Client: How does a small helical binder hold on to a surface that mixes aromatic rings, small alanines and serines, and charges of both signs? That is the problem at this mostly helical site on an SIS domain-containing protein from Coriobacteriaceae.

The target sequence is: MERMEGLYQNTLAETQELLDPTQLDHATKLIANARQVDIYTGSHNLYPAGMFRDRLFSAGKSATCHDNIEPQVCTALASGPDHVAIAISYSGLAPNLKDILPILSSRHVPVIVIGTPHCARIHPGFAAYLTVSDHESMTHRITQFASHIAVQYVLDSLYSSYFAKDYARCSEFLEHSFPYARLPGLK

The starting minibinder, 67 residues long, is: MSKKHFSKTIQMLANILVVIRNVLAASREKSPLHAFYAAEALELIDDFEREFGPSEMVKKLRRLAQH

Predicted complex (target, then binder):
């Protein structure tokens, strides 16, 4: 219990220190200006990424987060400069990103990276870097609990920043979408 | 705005937005928890306004919390 709590606290505190407000603001502007947000991640981050996509939907921003490489490749091939990509890679080594990132580059899609400081160093030239704690070793990671919480924190921060930038439109859309947003399974 | 001030703004807003989703879901589902979530959201919004001052965003957040 205490070892796990300490890992979470350290990961969050370190991620909070690493998250650059200027980078967060830049990522927010990219999302606001884009026609569509395409989220690319490995299987272990699909839940936090899917939650973020759903929050964007509820605020009226078009977004994708496919759970398989083939739809991800198709999404990337169909994207262009009016899209923004969010690539989530704790290590920078996610296998699906090896195919996706070259496609995005060739199509001039701005890319927001959510990853470790090491990831930012090996992939210069992305549009924004949202840095997460590098508390767990890649070779000794067993469960990825800390990486999920760090990614969740960053995505929650990004959604909040986006909402604050466009609060009039986001709040109005939430009010209009509310009756439809989760159809009752009751009747 | 300092990094700590910026981080606090975003964190407090993130908490408000989570509870607002609960308010809207509880309102749609006519849940008996609706009043609890609405009170929680309004309290968090009051804390945010006390920390950062009144704004049009705060007014819209209150409207959502009372939905």
């Amino acid at each position: 219990m205490e070892r796990m709590e300490g890992l979470y606290q350290n990961t969050l505190a370190e991620t909070q220190e690493l998250l650059d407000p200027t980078q967060l603001d830049h990522a927010t502007k990219l999302i606001a200006n884009a026609r569509q947000v395409d989220i690319y991640t490995g299987s272990h981050n699909l839940y936090p990424a899917g939650m973020f996509r759903d929050r964007l939907f509820s605020a009226g921003k078009s977004a994708t987060c496919h759970d398989n490489i083939e739809p991800q490749v198709c999404t990337a091939l169909a994207s262009g400069p009016d899209h923004v990509a969010i690539a989530i890679s704790y290590s920078g080594l996610a296998p699906n990103l090896k195919d996706i990132l070259p496609i995005l580059s060739s199509r001039h899609v701005p890319v927001i990276v959510i990853g470790t400081p090491h990831c930012a160093r090996i992939h210069p030239g992305f549009a924004a870097y949202l840095t997460v704690s590098d508390h767990e070793s890649m070779t000794h990671r067993i469960t990825q609990f800390a990486s999920h919480i760090a990614v969740q924190y960053v995505l929650d921060s990004l959604y909040s920043s986006y909402f604050a930038k466009d609060y009039a439109r986001c709040s109005e859309f939430l009010e209009h979408s509310f009756p439809y947003a989760r159809l009752p399974g009751l009747k | 705005m300092s990094k700590k001030h910026f981080s606090k703004t975003i964190q407090m807003l993130a908490n408000i937005l989570v509870v607002i989703r609960n308010v809207l879901a509880a309102s749609r589902e006519k849940s008996p928890l609706h009043a609890f979530y609405a009170a929680e959201a309004l309290e968090l919004i009051d804390d945010f306004e006390r920390e950062f001052g009144p704004s049009e965003m705060v007014k819209k957040l209150r409207r959502l919390a009372q939905h």

Consultant: It has to cover the nonpolar patches while leaving polar groups a partner or access to water. This binder meets the site with helices 1 and 3. Structures and outcomes alike come from computer prediction, with nothing measured in a lab.

Client: Take E29->Q in helix 1, where the glutamate only grazes target R182. What happens?

Consultant: Predicted affinity is far lower, and the binder can no longer be placed reliably on the target. Losing an attraction to the arginine might matter, but so faint a contact hardly explains the drop.

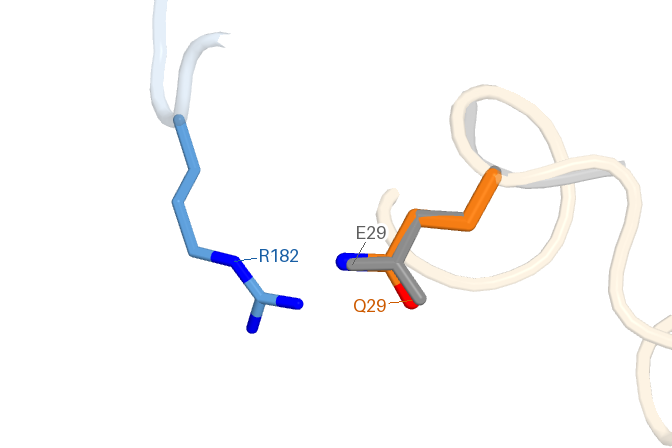
E29->Q is overlaid on the earlier pose near target R182, with the old side chain gray, the new one orange and the target residue blue. Each close-up shows one of several predicted models, with close polar atoms joined by dashes; a bond that most other predictions lack is treated as absent in the text.

Client: What about L24->D/E56->I? Binder L24 in helix 1 rests on target F178, and binder E56 in helix 3 on target Y167.

Consultant: The pair is computed to be strongly unfavorable, with no dependable arrangement of the complex. Aspartate is probably a poor partner for a phenyl ring, though either replacement could be responsible.

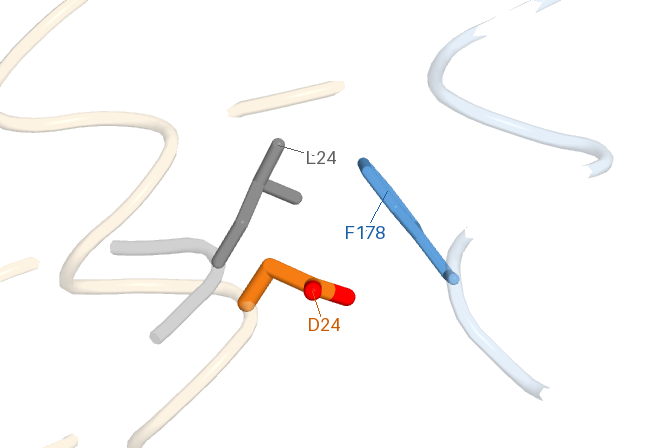
L24->D is shown with target F178.

Client: Binder R21, in helix 1, lies against target R55. How does R21->E fare?

Consultant: Predicted affinity is far higher, making this the best design so far. The glutamate forms a salt bridge with target R55 and touches target P184. Binder R28 gains a hydrogen bond to the backbone of target A181, while binder S27 leaves target F178. The likely reason for the gain is that repulsion between two positive charges becomes attraction.

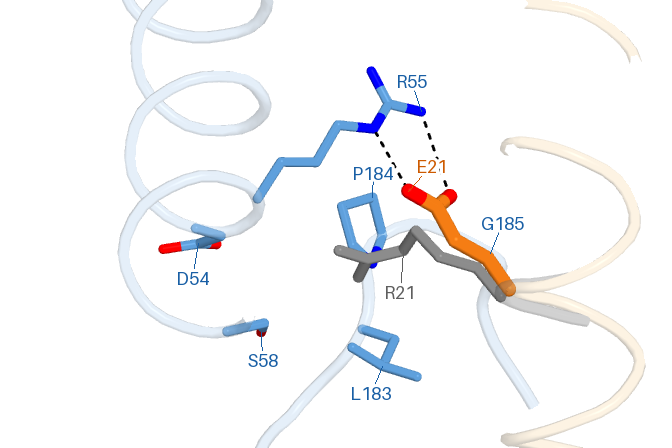
R21->E is shown among target residues including D54, R55, S58 and P184.

Client: With E21 carried forward, the next candidate is L61->E/L64->I in helix 3. The first leucine contacts target F163, the second target S171 and L174.

Consultant: Predicted affinity is much lower, and no trustworthy complex emerges. Burying a carboxylate against an aromatic ring is plausibly costly, and isoleucine's branching near the backbone may fit poorly. The two effects cannot be separated here.

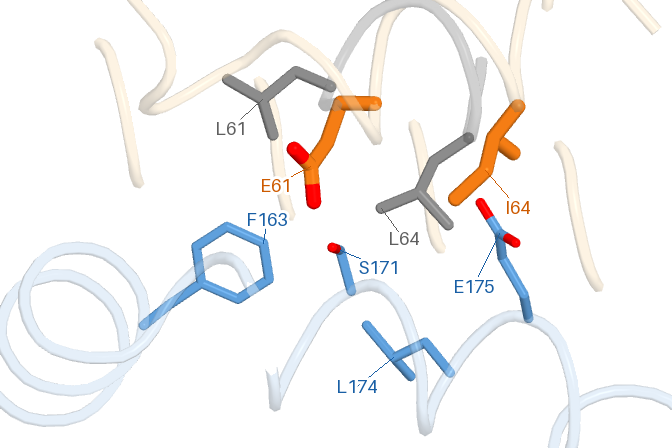
L61->E/L64->I is overlaid on the earlier pose with target F163, S171, L174 and E175.

Client: And V18->S/A38->R? Binder V18 in helix 1 just brushes target R55, while binder A38 in helix 2 has no consistent contact.

Consultant: This is computed to be favorable and becomes the best design so far. The serine still only brushes the target, and the new arginine finds no regular partner. The contacts do not explain the gain or show which replacement provides it.

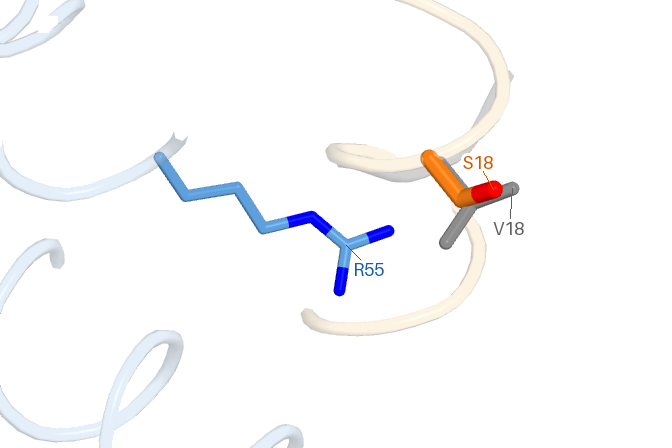
V18->S is shown with target R55.

Client: Keeping those two, what does L13->F do? That helix 1 leucine sits over target S160 and A164.

Consultant: It leaves predicted affinity far lower and the binder's placement uncertain. Small target side chains let a helix approach closely, so I infer that there is room for leucine but not for a larger, rigid ring.

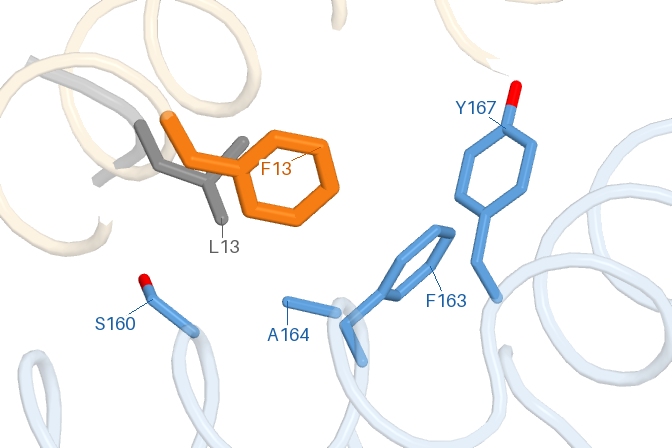
L13->F is shown with target S160, F163, A164 and Y167.

Client: Consider M57->W/L64->I in helix 3. The methionine lies on target A164 and Y167, and the leucine now touches target F163, S171, L174 and E175.

Consultant: The combination is computed to be highly unfavorable, and it yields no convincing bound structure. Tryptophan may be too bulky for a space that flexible methionine fills. However, L64->I also appears in an earlier unfavorable pair and could account for both results.

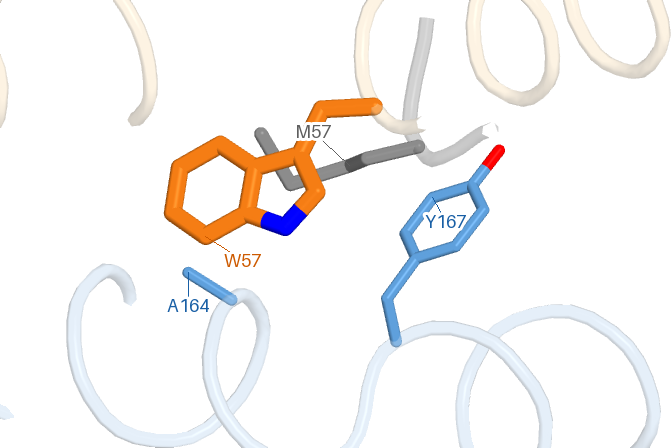
M57->W is shown with target A164 and Y167.

Client: What of Q11->N/H67->L? Binder Q11 in helix 1 hydrogen-bonds to target Y153, and the binder's terminal H67 leans on target E175 and F178.

Consultant: Predicted affinity is about the same, so neither is kept. Asparagine preserves the hydrogen bond, and leucine has the same neighbors as histidine, which may explain the tolerance. Binder S27 regains target F178, while binder R28 loses its hydrogen bond to that residue's backbone and its contact with target P179.

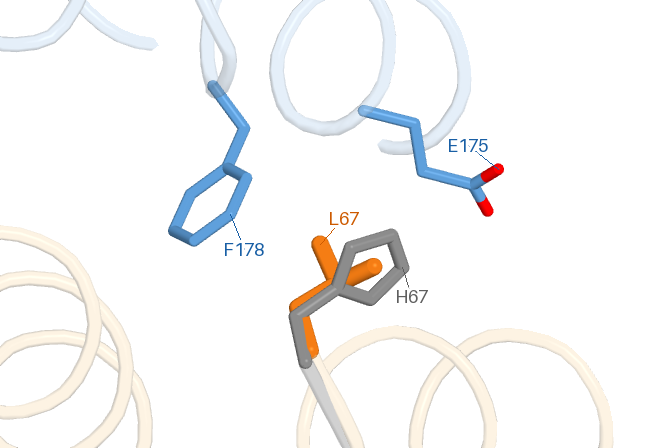
H67->L is shown with target E175 and F178.

Client: Binder R63 in helix 3 lies along target E175 and forms a salt bridge with it. How does R63->K compare?

Consultant: There is essentially no change in predicted affinity, and arginine stays. Lysine makes the same contact and salt bridge, suggesting that either long, positive side chain serves.

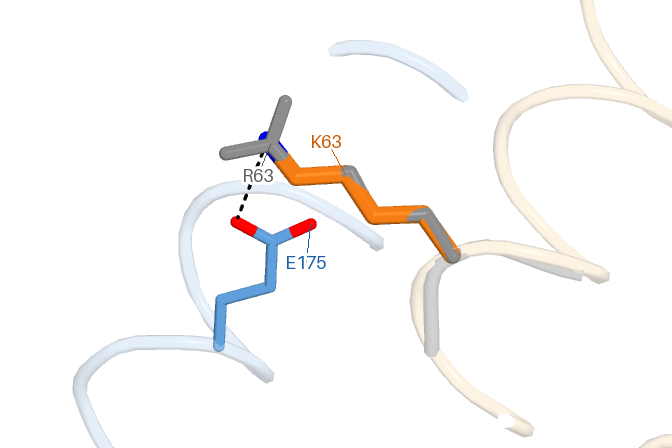
R63->K is shown with target E175.

Client: Next is L13->H/L17->W in helix 1. Binder L13 covers target S160 and A164, and binder L17 covers target Y159, S160 and F163.

Consultant: This candidate has far lower predicted affinity and no well-defined position on the target. Two rings may overcrowd a close-fitting patch, with histidine adding polarity as well. That agrees with the phenylalanine result at binder position 13, but leaves tryptophan's own effect unknown.

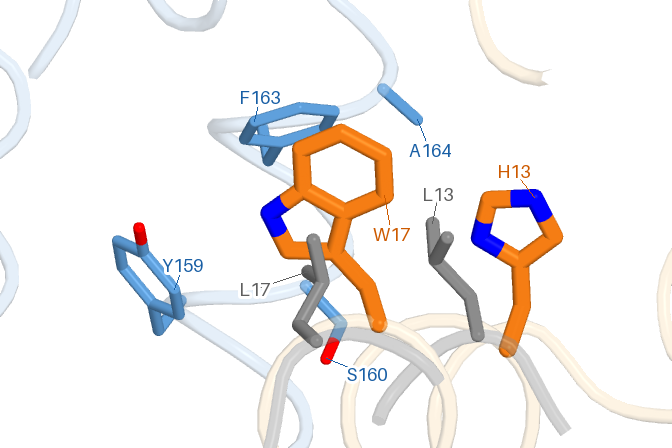
L13->H/L17->W is overlaid on the earlier pose with target Y159, S160, F163 and A164.

Client: Further along helix 1, how about L24->K/R28->K? The leucine touches target F178, while the arginine hydrogen-bonds to that residue's backbone and contacts target P179.

Consultant: Predicted affinity is lower. Binder K24 hydrogen-bonds to target S177 and lies against target S177, F178 and A181, while binder K28 touches target A181. These contacts may not repay the loss of leucine's nonpolar cover or arginine's hydrogen bond.

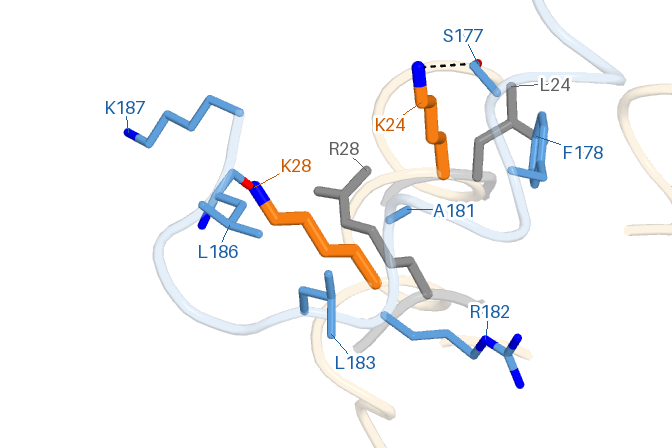
L24->K/R28->K is shown with target residues including S177, F178, A181 and R182.

Client: Early in helix 1, binder K3 hydrogen-bonds to the backbone of target E17 and L19, and rests against target E17 and P21. What follows from K3->H?

Consultant: It is computed to be roughly neutral, so lysine remains. Histidine rests on the same residues and bonds to the backbone of target Q16 and L19. One set of backbone hydrogen bonds apparently substitutes for the other.

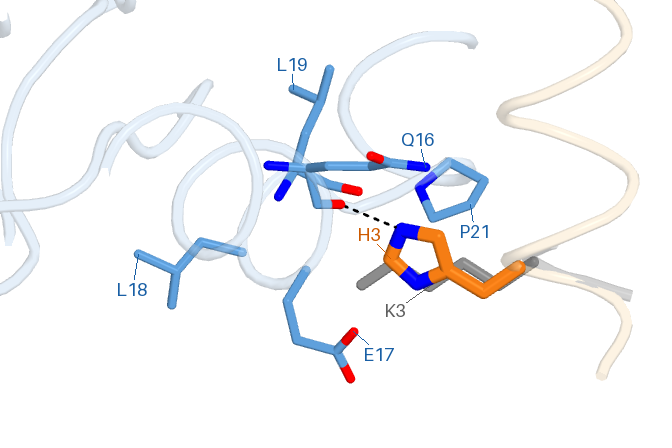
K3->H is shown with target Q16, E17, L18, L19 and P21.

Client: And K3->Y/L17->V, replacing that same lysine and the leucine over target Y159, S160 and F163?

Consultant: Together they are computed to be very unfavorable, leaving the bound arrangement unresolved. Valine may be too short to reach the aromatic rings, and it suits helices less well than leucine. Tyrosine could also disturb the contacts with the target backbone.

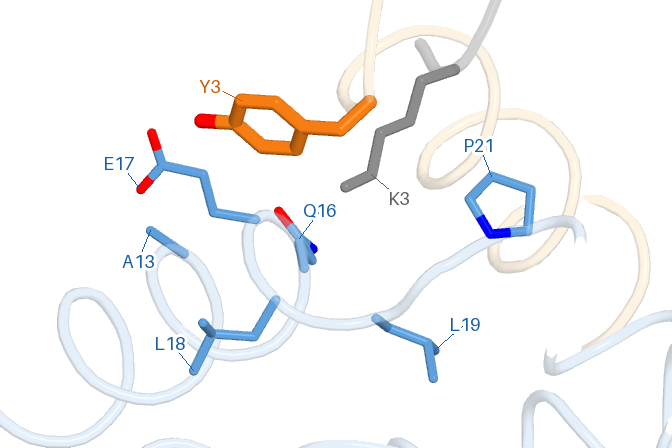
K3->Y is shown with target residues including Q16, E17, L19 and P21.

Client: E21->D/L64->V shortens two side chains. The glutamate pairs with target R55, and the leucine meets target F163, S171, L174 and E175. What is the result?

Consultant: Predicted affinity is much lower. Aspartate retains the salt bridge but fits less closely against the arginine, and valine reaches only target S171 and E175. Binder R28 also loses its links to target F178 and P179, and binder H67 leaves target E175. Lost nonpolar contact at binder position 64 is a plausible cause, though the shorter acid may contribute.

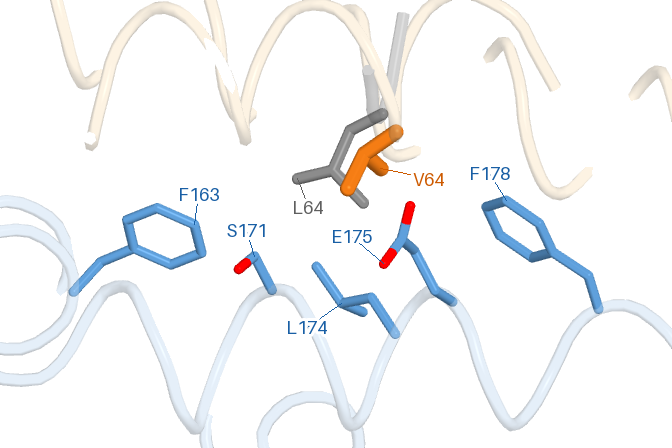
L64->V is shown with target F163, S171, L174, E175 and F178.

Client: What about T9->Y/A14->T in helix 1? Binder T9 has no regular target partner, and the backbone of binder A14 hydrogen-bonds to target S160.

Consultant: Predicted affinity is higher, and both enter the best design so far. Binder T14 hydrogen-bonds to target S160, while binder Y9 only skims target A164. Binder S27 picks up target F178, and binder R28 lets go of target P179. A small hydroxyl-bearing side chain may suit the serine, but neither replacement can take the credit alone.

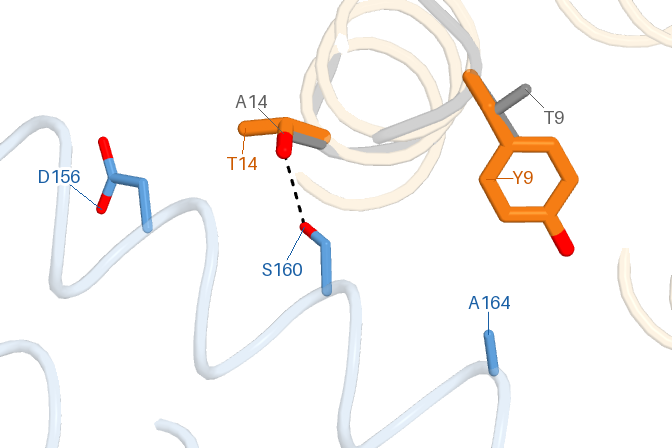
T9->Y/A14->T is shown with target D156, S160 and A164.

Client: From there, consider S7->Q/L64->Y. Binder S7 in helix 1 touches target Q16, and the leucine contacts target S171, L174 and E175.

Consultant: This pair is computed to be strongly unfavorable. Glutamine bonds to the backbone of target Q16, while tyrosine keeps leucine's neighbors, hydrogen-bonds to target S171 and reaches target F178. Binder R28 gains target R182, but binder K3, S27 and K60 lose their links to target L19, F178 and A168, respectively. Accommodating the larger side chains may shift the binder at a cost that outweighs the new bonds.

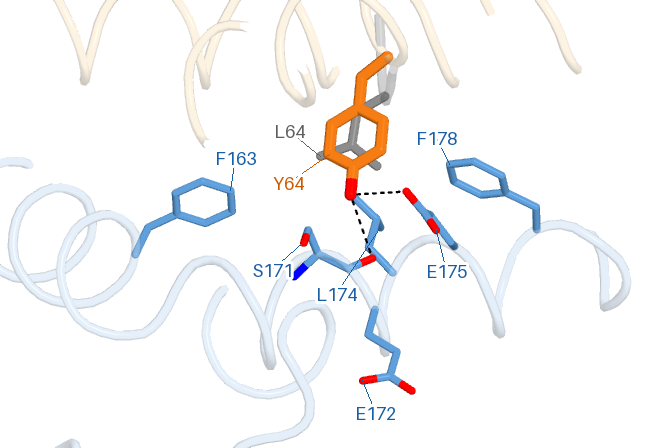
L64->Y is shown with target residues including S171, L174, E175 and F178.

Client: How does E29->Q fare in this background, where the helix 1 glutamate has no persistent target contact?

Consultant: Predicted affinity hardly moves, and glutamate stays. Glutamine makes no lasting contact either. The same replacement is computed to be very unfavorable in the starting design, so perhaps a better-matched interface tolerates a change that a marginal one cannot.

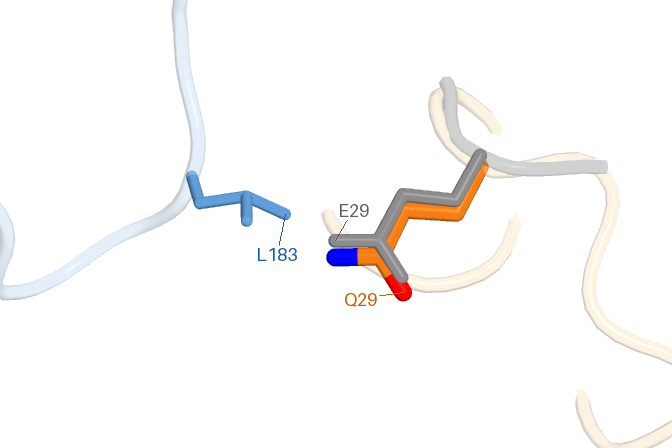
E29->Q is shown with target L183.

Client: Which design ranks highest overall?

Consultant: The one carrying T9->Y/A14->T/V18->S/R21->E/A38->R. Its predicted affinity is far higher than that of the start, and its interface is modelled with confidence.

Its sequence is: MSKKHFSKYIQMLTNILSVIENVLAASREKSPLHAFYRAEALELIDDFEREFGPSEMVKKLRRLAQH

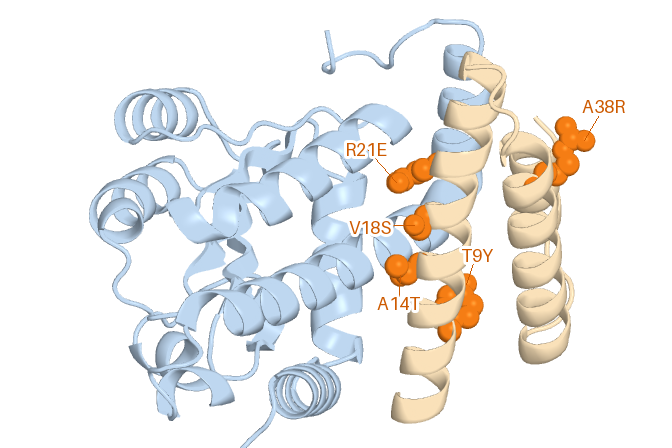
The whole final complex shows the target in pale blue and the binder in pale orange, with side chains that differ from the start as orange spheres.

Client: So what does this target want from a binder?

Consultant: The predictions most clearly favor glutamate at binder position 21, opposite target R55. They also favor keeping medium-sized nonpolar side chains, binder L13, L17, M57, L61 and L64, along the target surface from Y159 to E175, with binder L24 on target F178. Of these, only position 13 is changed alone, so the case for the others rests on pairs.

Around that core, the predictions accept lysine or histidine at binder position 3 for backbone hydrogen bonds, either amide at 11 for target Y153, and arginine or lysine at 63 for target E175. They favor binder Y9 with T14, and S18 with R38, as pairs. They argue against a positive charge facing target R55 and a ring at binder position 13 and, less certainly, against making the other nonpolar positions charged, bulkier, shorter or branched near the backbone.